# Minibinder variants against L-2-amino-thiazoline-4-carboxylic acid hydrolase

Target sequence: MDLAGGSVNAELDDRDVIEYFKRSYRAVDGLWFMKVEERYGFDTALEIDDDVWRVMPKIQARALKSIMNESNGLESLARCFTAKLSLEEFEFASTCDGRCARFVVTRCPWHEIMVRAGRAELNERVGSRICWSELEVWASEFGDGIVPRRDRRICRGDESCEIEFELKNGAEH

Starting binder: GLTIDEARRRFMTHFAEGVERLEELLDRGASLDEVRDTITQMQANMGEDLMAFLDAIVRRRRQQ

In silico complex, binder last:
Amino acid sequence: MDLAGGSVNAELDDRDVIEYFKRSYRAVDGLWFMKVEERYGFDTALEIDDDVWRVMPKIQARALKSIMNESNGLESLARCFTAKLSLEEFEFASTCDGRCARFVVTRCPWHEIMVRAGRAELNERVGSRICWSELEVWASEFGDGIVPRRDRRICRGDESCEIEFELKNGAEH
Amino acid sequence: GLTIDEARRRFMTHFAEGVERLEELLDRGASLDEVRDTITQMQANMGEDLMAFLDAIVRRRRQQ
Repeated sequence: MDLAGGSVNAELDDRDVIEYFKRSYRAVDGLWFMKVEERYGFDTALEIDDDVWRVMPKIQARALKSIMNESNGLESLARCFTAKLSLEEFEFASTCDGRCARFVVTRCPWHEIMVRAGRAELNERVGSRICWSELEVWASEFGDGIVPRRDRRICRGDESCEIEFELKNGAEH
Repeated sequence: GLTIDEARRRFMTHFAEGVERLEELLDRGASLDEVRDTITQMQANMGEDLMAFLDAIVRRRRQQ
């Protein structure tokens, strides 16, 4: 039925297509990491991964701002970051009070990938470096007056990741 | 803006070309700078394709 005509677009909805590309993207990220690690070691692979994840949040933030008709500022950041976490299938709760946007993440898909790969002992090192780089870039993409913070981290063994974006005193954007 | 099919094709092209290039670099023992640049460019290209794909889906839903 569906494949008899040779078409590749039969019977897949948007969610199926999104899931396929999301899985492909994550797999490519993991594959190059392991290939670089094999040749140059873990520390080098992590450095390159950090370079990647200082670029990717810029692409994501700018695209989501455009798609969602958002601008700069803490509230726009909160809405776009909520969308990013939702699209990437994080489980989380969020609040925003005009000076602080707070996210409490209870399930991190990237952490789960590391556990499934049998690499749980490296989670803290990866999470400490990569996630922080992402948060810095997300904050900077919405304004100089926004400072990221984090407290508890799943990758360190905590029950949740606690992420905050806060306006600096006197900062307006 | 790109159609959903155009964004899909660009993603697959960037994926295939990026992996092929990376494998060539690793096989010949290329410099770390070459490897870094290749990986960063591949990930950026594919990331932009994913965002174009998302944008195309949102635009289509807004037309309904």

All structures here were modelled, and all effects on binding were computed from those models rather than measured.

## Contacts along both binder helices

The first step made two swaps in the starting binder, L26D and M51R. L26, on helix 1, had rested against target K35 and formed a backbone hydrogen bond with target R39, while M51, on helix 2, had lain across target I59, Q60 and A63. The variant ranked far lower, so the starting design remained the baseline. It could not be placed reliably on the target. Putting charges at two hydrophobic contacts was a likely cause, though either swap could have been responsible.

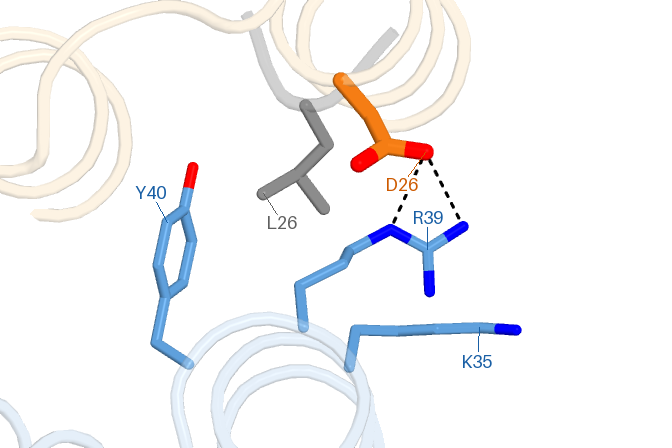
L26D near target K35, R39 and Y40, with the old side chain in gray, the new one in orange and target residues in blue. Here and below, any dashes link polar atoms that lie close in one sampled model; some don't hold up in repeat predictions, and the text doesn't count them.

M42A and G47F came next, both on helix 2. M42 had contacted target V28, and G47 had only grazed target Y25, M56 and I59. Predicted binding was much weaker, and the pair was dropped. A42 just brushed target W32, whereas F47 spread over target Y25, M56, I59, Q60 and A63, and several neighbouring contacts shifted. The ring may have crowded a place where glycine let the helix sit close, or the methionine may have been missed.

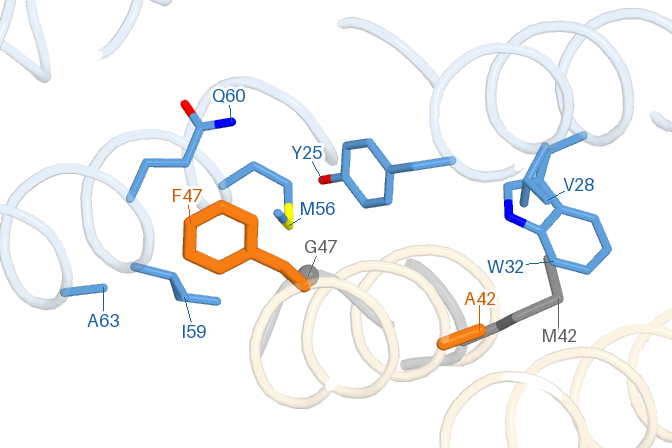
G47F and M42A with target Y25, V28, W32, M56, I59, Q60 and A63.

R62E reversed a charge near the binder's C-terminus, where arginine had hydrogen-bonded to the backbone of target I67. This was a poorer predicted binder, and R62 stayed. E62 found no lasting partner, and binder M51 lost touch with target Q60. Arginine can donate a hydrogen bond to a backbone carbonyl and glutamate cannot, which probably explained the difference.

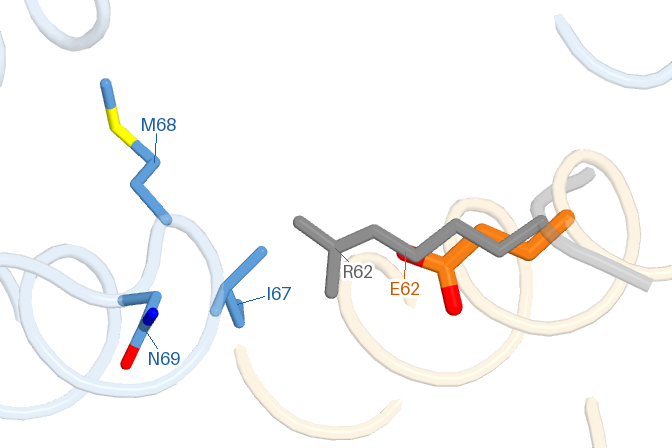
R62E beside target I67, M68 and N69.

F11S and F15L replaced two rings on helix 1. F11 had nestled against target F21, S24 and Y25, and F15 against target V28. The variant ranked far worse and was set aside. L15 still reached target V28, but S11 kept only a glancing contact with target F21. Binder Q43 and M51 also lost target Y25 and Q60, respectively. Uncovering the target's aromatic patch at binder position 11 seemed the likelier cause, although neither swap was tested alone.

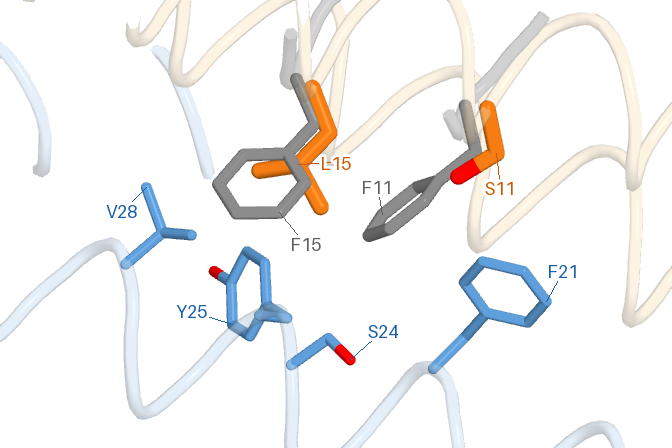
F11S and F15L with target F21, S24, Y25 and V28.

R36V and F53M altered widely separated parts of helix 2. R36 had leaned on target I48 and formed a salt bridge with target D51, while F53 had covered target V17, I18 and F21. The result was predicted to bind much worse, leaving the baseline unchanged. No dependable model of the complex emerged. Valine cannot form the salt bridge, a plausible cost that could not be separated from the effect of F53M.

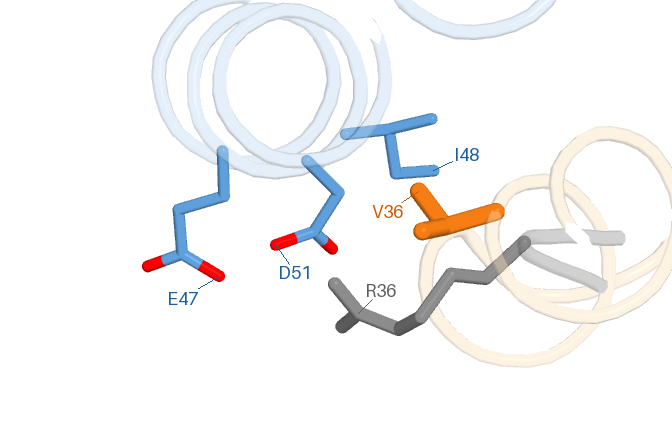
R36V, overlaid on the baseline's pose, with target E47, I48 and D51.

## The centre, around target Y25 and W32

I39V removed one carbon from a binder side chain that touched target W32 and I48. It ranked about the same as the baseline and was not adopted. V39 kept both partners, although binder M42 lost target V28 and binder Q43 lost target Y25. A slightly smaller branched hydrophobic residue apparently served this site about as well.

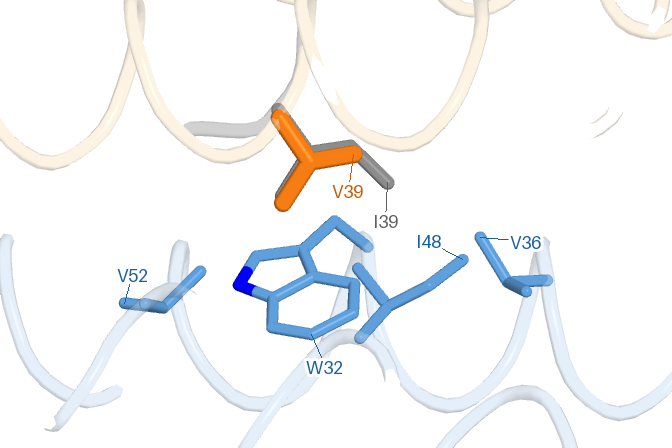
I39V among target W32, V36, I48 and V52.

The next step combined Q43I with I57F. Q43 had sat against target Y25, W32 and V52 and hydrogen-bonded to target D29; I57 had touched target D14 and I18. Predicted binding was weaker, and neither swap was kept. I43 retained target W32 and V52 and made a backbone hydrogen bond with target Y25, but the bond to D29 was gone. F57 had the same partners as before. Lost polarity at 43 or added bulk at 57 could have accounted for the decline.

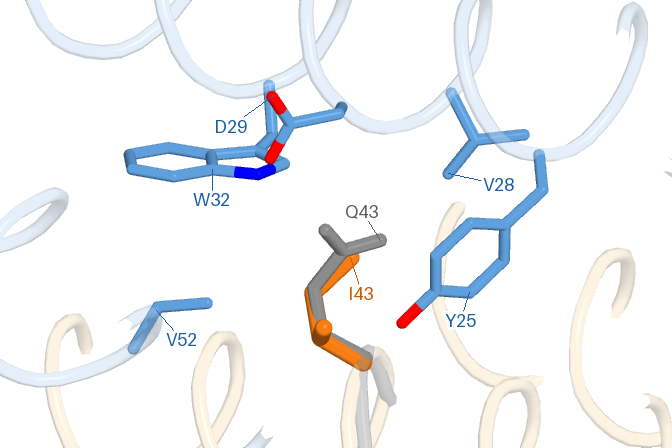
Q43I with target Y25, V28, D29, W32 and V52.

Q43N shortened that same glutamine, the partner of target D29, by one methylene while keeping its amide. The variant ranked higher and became the baseline. N43 hydrogen-bonded to target Y25 and stayed against target V52, giving up D29 and W32. Since it touched less of the target, the benefit may have come from a compact polar group fitting more comfortably in this space.

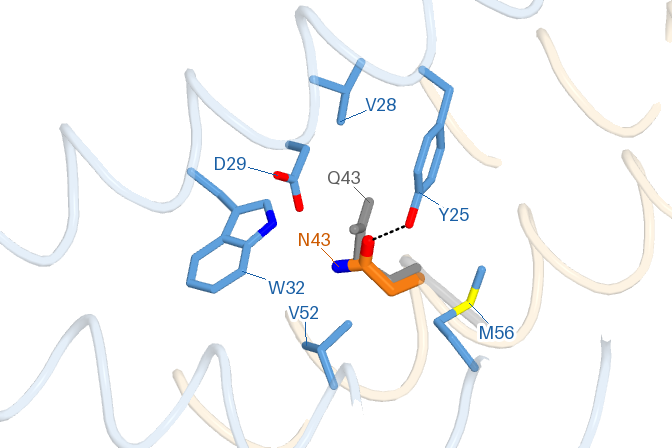
Q43N with target Y25, V28, D29, W32, V52 and M56.

## The flanks, at target F21 and D51

F11H and R36W were tried on the N43 baseline. F11 had contacted target F21, S24 and Y25, and R36 had lain along target I48 with salt bridges to target E47 and D51. This was a far poorer predicted binder and was discarded. Its position on the target was too uncertain for contacts to be read. Histidine is more polar than phenylalanine, and tryptophan offers no charge to an acidic patch, so both sites may have suffered.

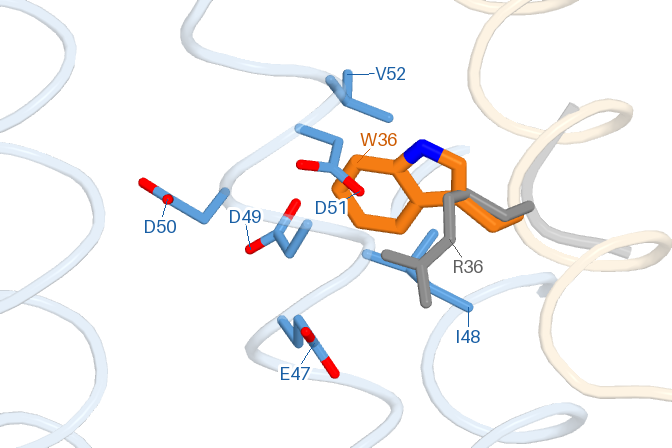
R36W, overlaid on the baseline's pose, with target residues E47 through V52.

R8M removed a charge early in helix 1, where arginine had rested on target F21. Predicted binding was essentially unchanged, and the baseline kept R8. M8 met the same ring, suggesting that this contact did not depend on charge. The hydrogen bond from binder N43 to target Y25 disappeared at no evident cost, so that bond alone probably did not explain asparagine's advantage.

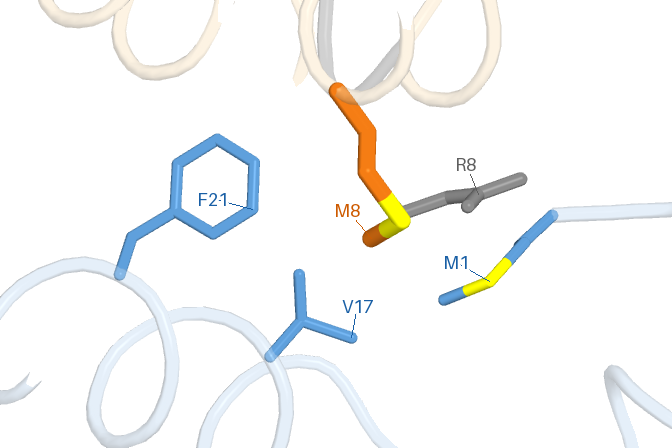
R8M near target M1, V17 and F21.

F11M was paired with R60K. F11 had covered target F21, S24 and Y25, and R60 had formed a salt bridge with target D14. The pair ranked lower and was not carried forward. M11 reached only target F21, and K60 made no persistent contact. Binder E23 also lost its salt bridge to target K35, and binder N43 its bond to target Y25. Both swaps were chemically conservative, but the broad ring and arginine's longer reach may each have mattered.

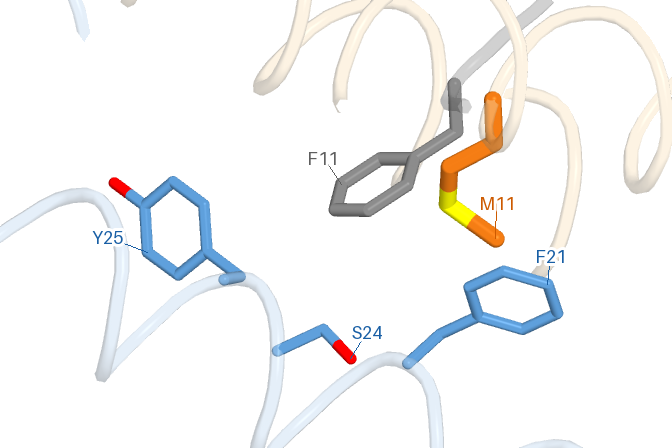
F11M against target F21, S24 and Y25.

## The pocket around binder position 43

N43H put a ring in place of the amide that had hydrogen-bonded to target Y25 and touched target V52. The variant was predicted to bind worse, so N43 stayed. H43 contacted target Y25, W32, V52 and M56 and hydrogen-bonded to target D29 and W32. These richer contacts did not explain the result; the ring may have been too large to sit there without strain.

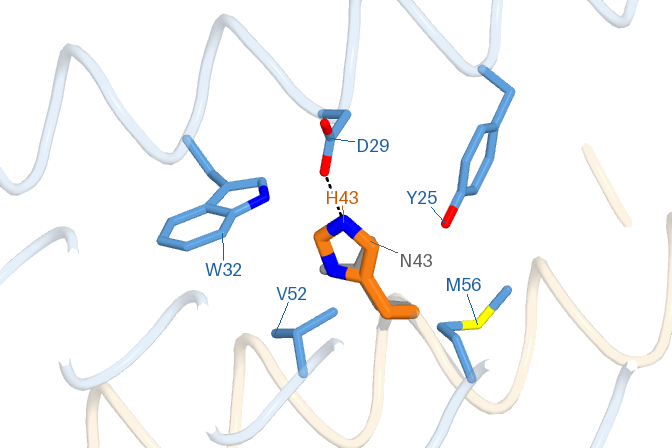
N43H with target Y25, D29, W32, V52 and M56.

N43F and F53V added a phenyl ring at one site and removed one at another. N43 had engaged target Y25 and V52, and F53 target V17, I18 and F21. The combination ranked worse and was dropped. F43 pressed against target Y25, V28, D29, W32, V52 and M56, while V53 held only target F21. Binder M42 and M51 lost target W32 and I59, respectively, hinting that the new ring disturbed the seating of helix 2.

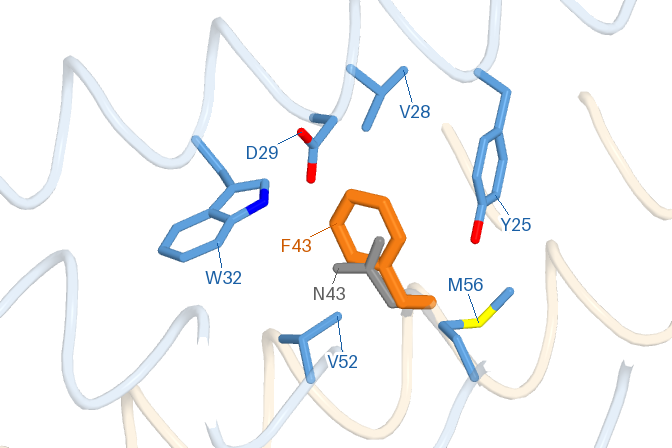
N43F, from the pair with F53V, among target Y25, V28, D29, W32, V52 and M56.

N43F was then made alone, again replacing the hydrogen-bond partner of target Y25. Predicted binding was far weaker than the baseline's, and the swap was rejected. F43 made the same broad contacts, and the same two methionine contacts vanished. A bulky nonpolar ring beside target D29 probably fitted poorly. Because the drop had been smaller with F53V present, a smaller residue at binder position 53 appeared helpful, at least alongside F43.

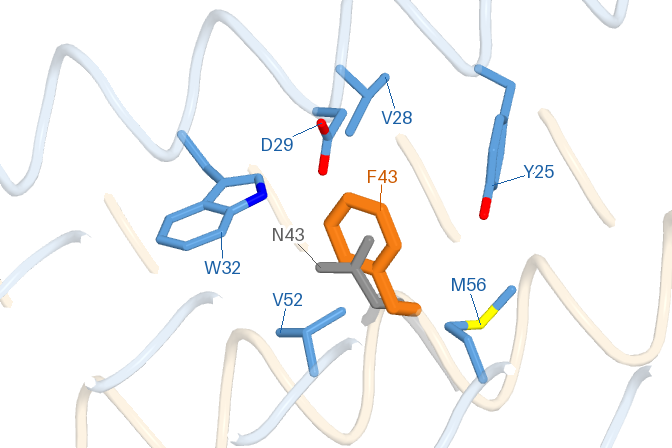
N43F alone among target Y25, V28, D29, W32, V52 and M56.

## The hydrophobic face and its edges

R8A and F53L trimmed two binder residues that had shared target F21, with F53 also touching target V17 and I18. This was a better predicted binder, and both swaps joined N43 in the baseline. A8 still met target F21, and L53 kept target V17 and F21 but not I18. Leucine may have fitted more easily beside the target's ring, and alanine favours helices, but the step did not show which swap brought the gain.

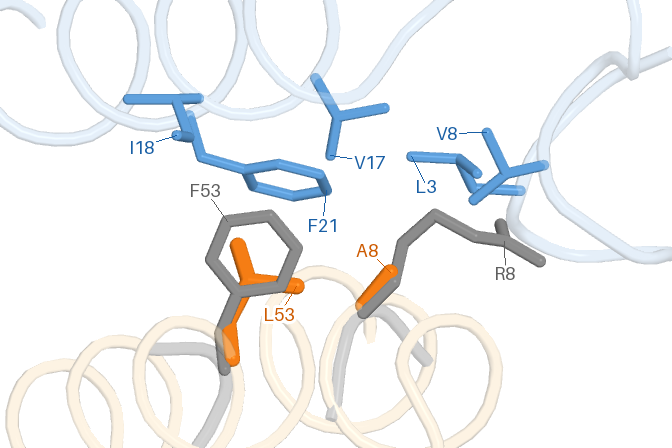
F53L and R8A with target L3, V8, V17, I18 and F21.

M46V and M51I exchanged two methionines on helix 2 for β-branched residues. M46 had lain against target Y25 and V28, and M51 against target I59, Q60 and A63. The variant ranked much lower, and both methionines were retained. V46 had no consistent contact, and I51 reached only target A63. Binder N43, L53 and D55 also lost their links to target Y25, V17 and I67, respectively. The shorter, stiffer side chains probably could not span the gaps that methionine had filled.

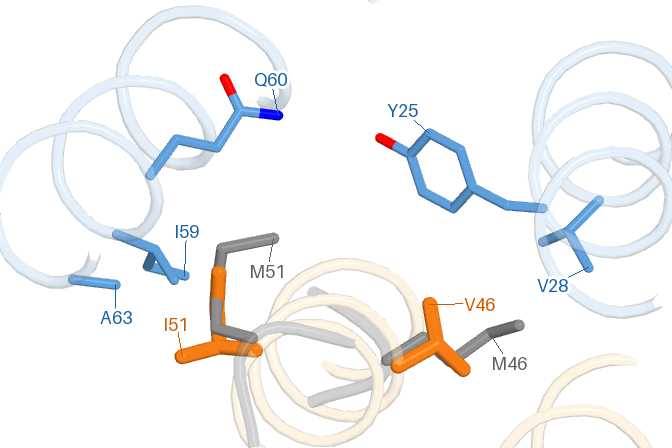
M51I and M46V with target Y25, V28, I59, Q60 and A63.

L53W and I57F placed aromatic rings on successive turns of helix 2. L53 had contacted target V17 and F21, and I57 target D14 and I18. The pair was predicted to bind worse and was not kept. W53 added target I18 and F57 kept its partners, but binder L54 lost target L87. Crowding was a plausible reason, consistent with the earlier variant containing I57F, though that swap was never isolated.

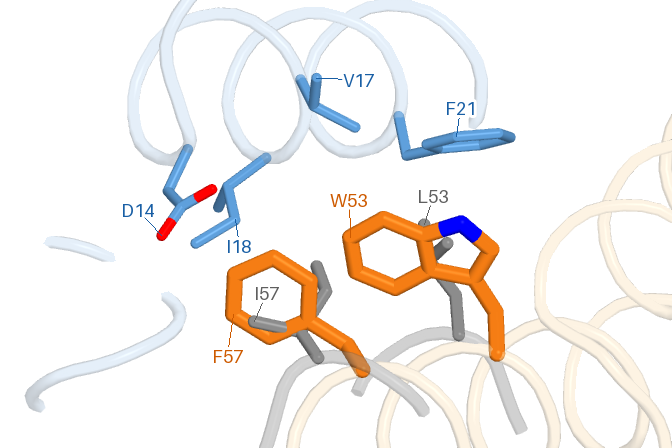
L53W and I57F with target D14, V17, I18 and F21.

S31P and T40V changed the binder's loop and the early part of helix 2. S31 had made no regular contact with the target, and T40 had only skimmed target D51, V52 and V55. Predicted binding was stronger, and both swaps entered the baseline. P31 stayed clear of the target, V40 settled against target D51, and the backbone hydrogen bond between binder A30 and target Y40 was lost. The contacts explained little. Proline may have stiffened the loop, or valine may have improved local packing.

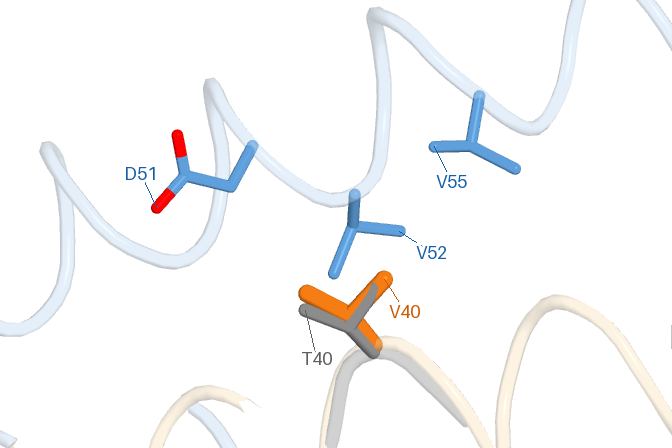
T40V beside target D51, V52 and V55.

## The whole interface

The best design carried R8A, S31P, T40V, Q43N and F53L. It ranked far higher than the start, and its interface was modelled with confidence.

Its sequence: GLTIDEAARRFMTHFAEGVERLEELLDRGAPLDEVRDTIVQMNANMGEDLMALLDAIVRRRRQQ

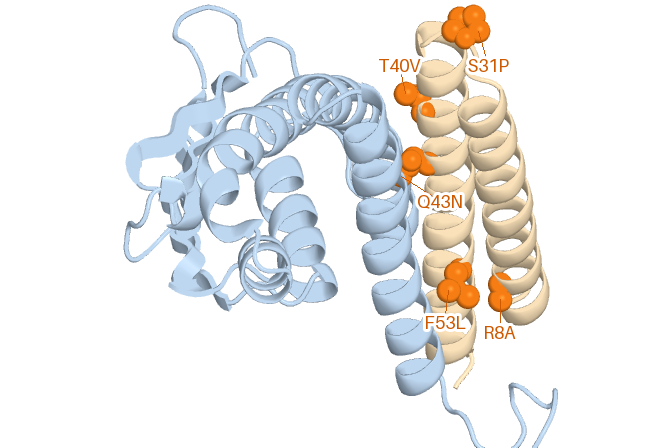
The final complex, with the target in pale blue, the binder in pale orange and the side chains that differ from the start as orange spheres.

The predictions favoured a long hydrophobic face laid across the target's helices. Its core included binder F11 on target F21, S24 and Y25, binder M46 on target Y25 and V28, and binder M51 on target I59, Q60 and A63. Paired swaps pointed to a nonpolar ring at 11 and long, flexible side chains at 46 and 51. Binder position 39 accepted isoleucine or valine against target W32 and I48.

At the edges, the predictions favoured arginine: binder R36 by target D51, binder R60 by target D14, and binder R62 at the backbone of target I67, although only R62 was tested alone. Elsewhere, modest size ranked best, with asparagine at binder position 43 and, as parts of pairs, alanine at 8 with leucine at 53, and proline at 31 with valine at 40.

On these predictions, a binder should avoid rings at 43 and a negative charge at 62. Less certainly, it should also avoid added bulk at 47, 53 or 57, charges at 26 or 51, and shorter core side chains. A side chain that fitted its site was favoured over one that simply touched more of the target.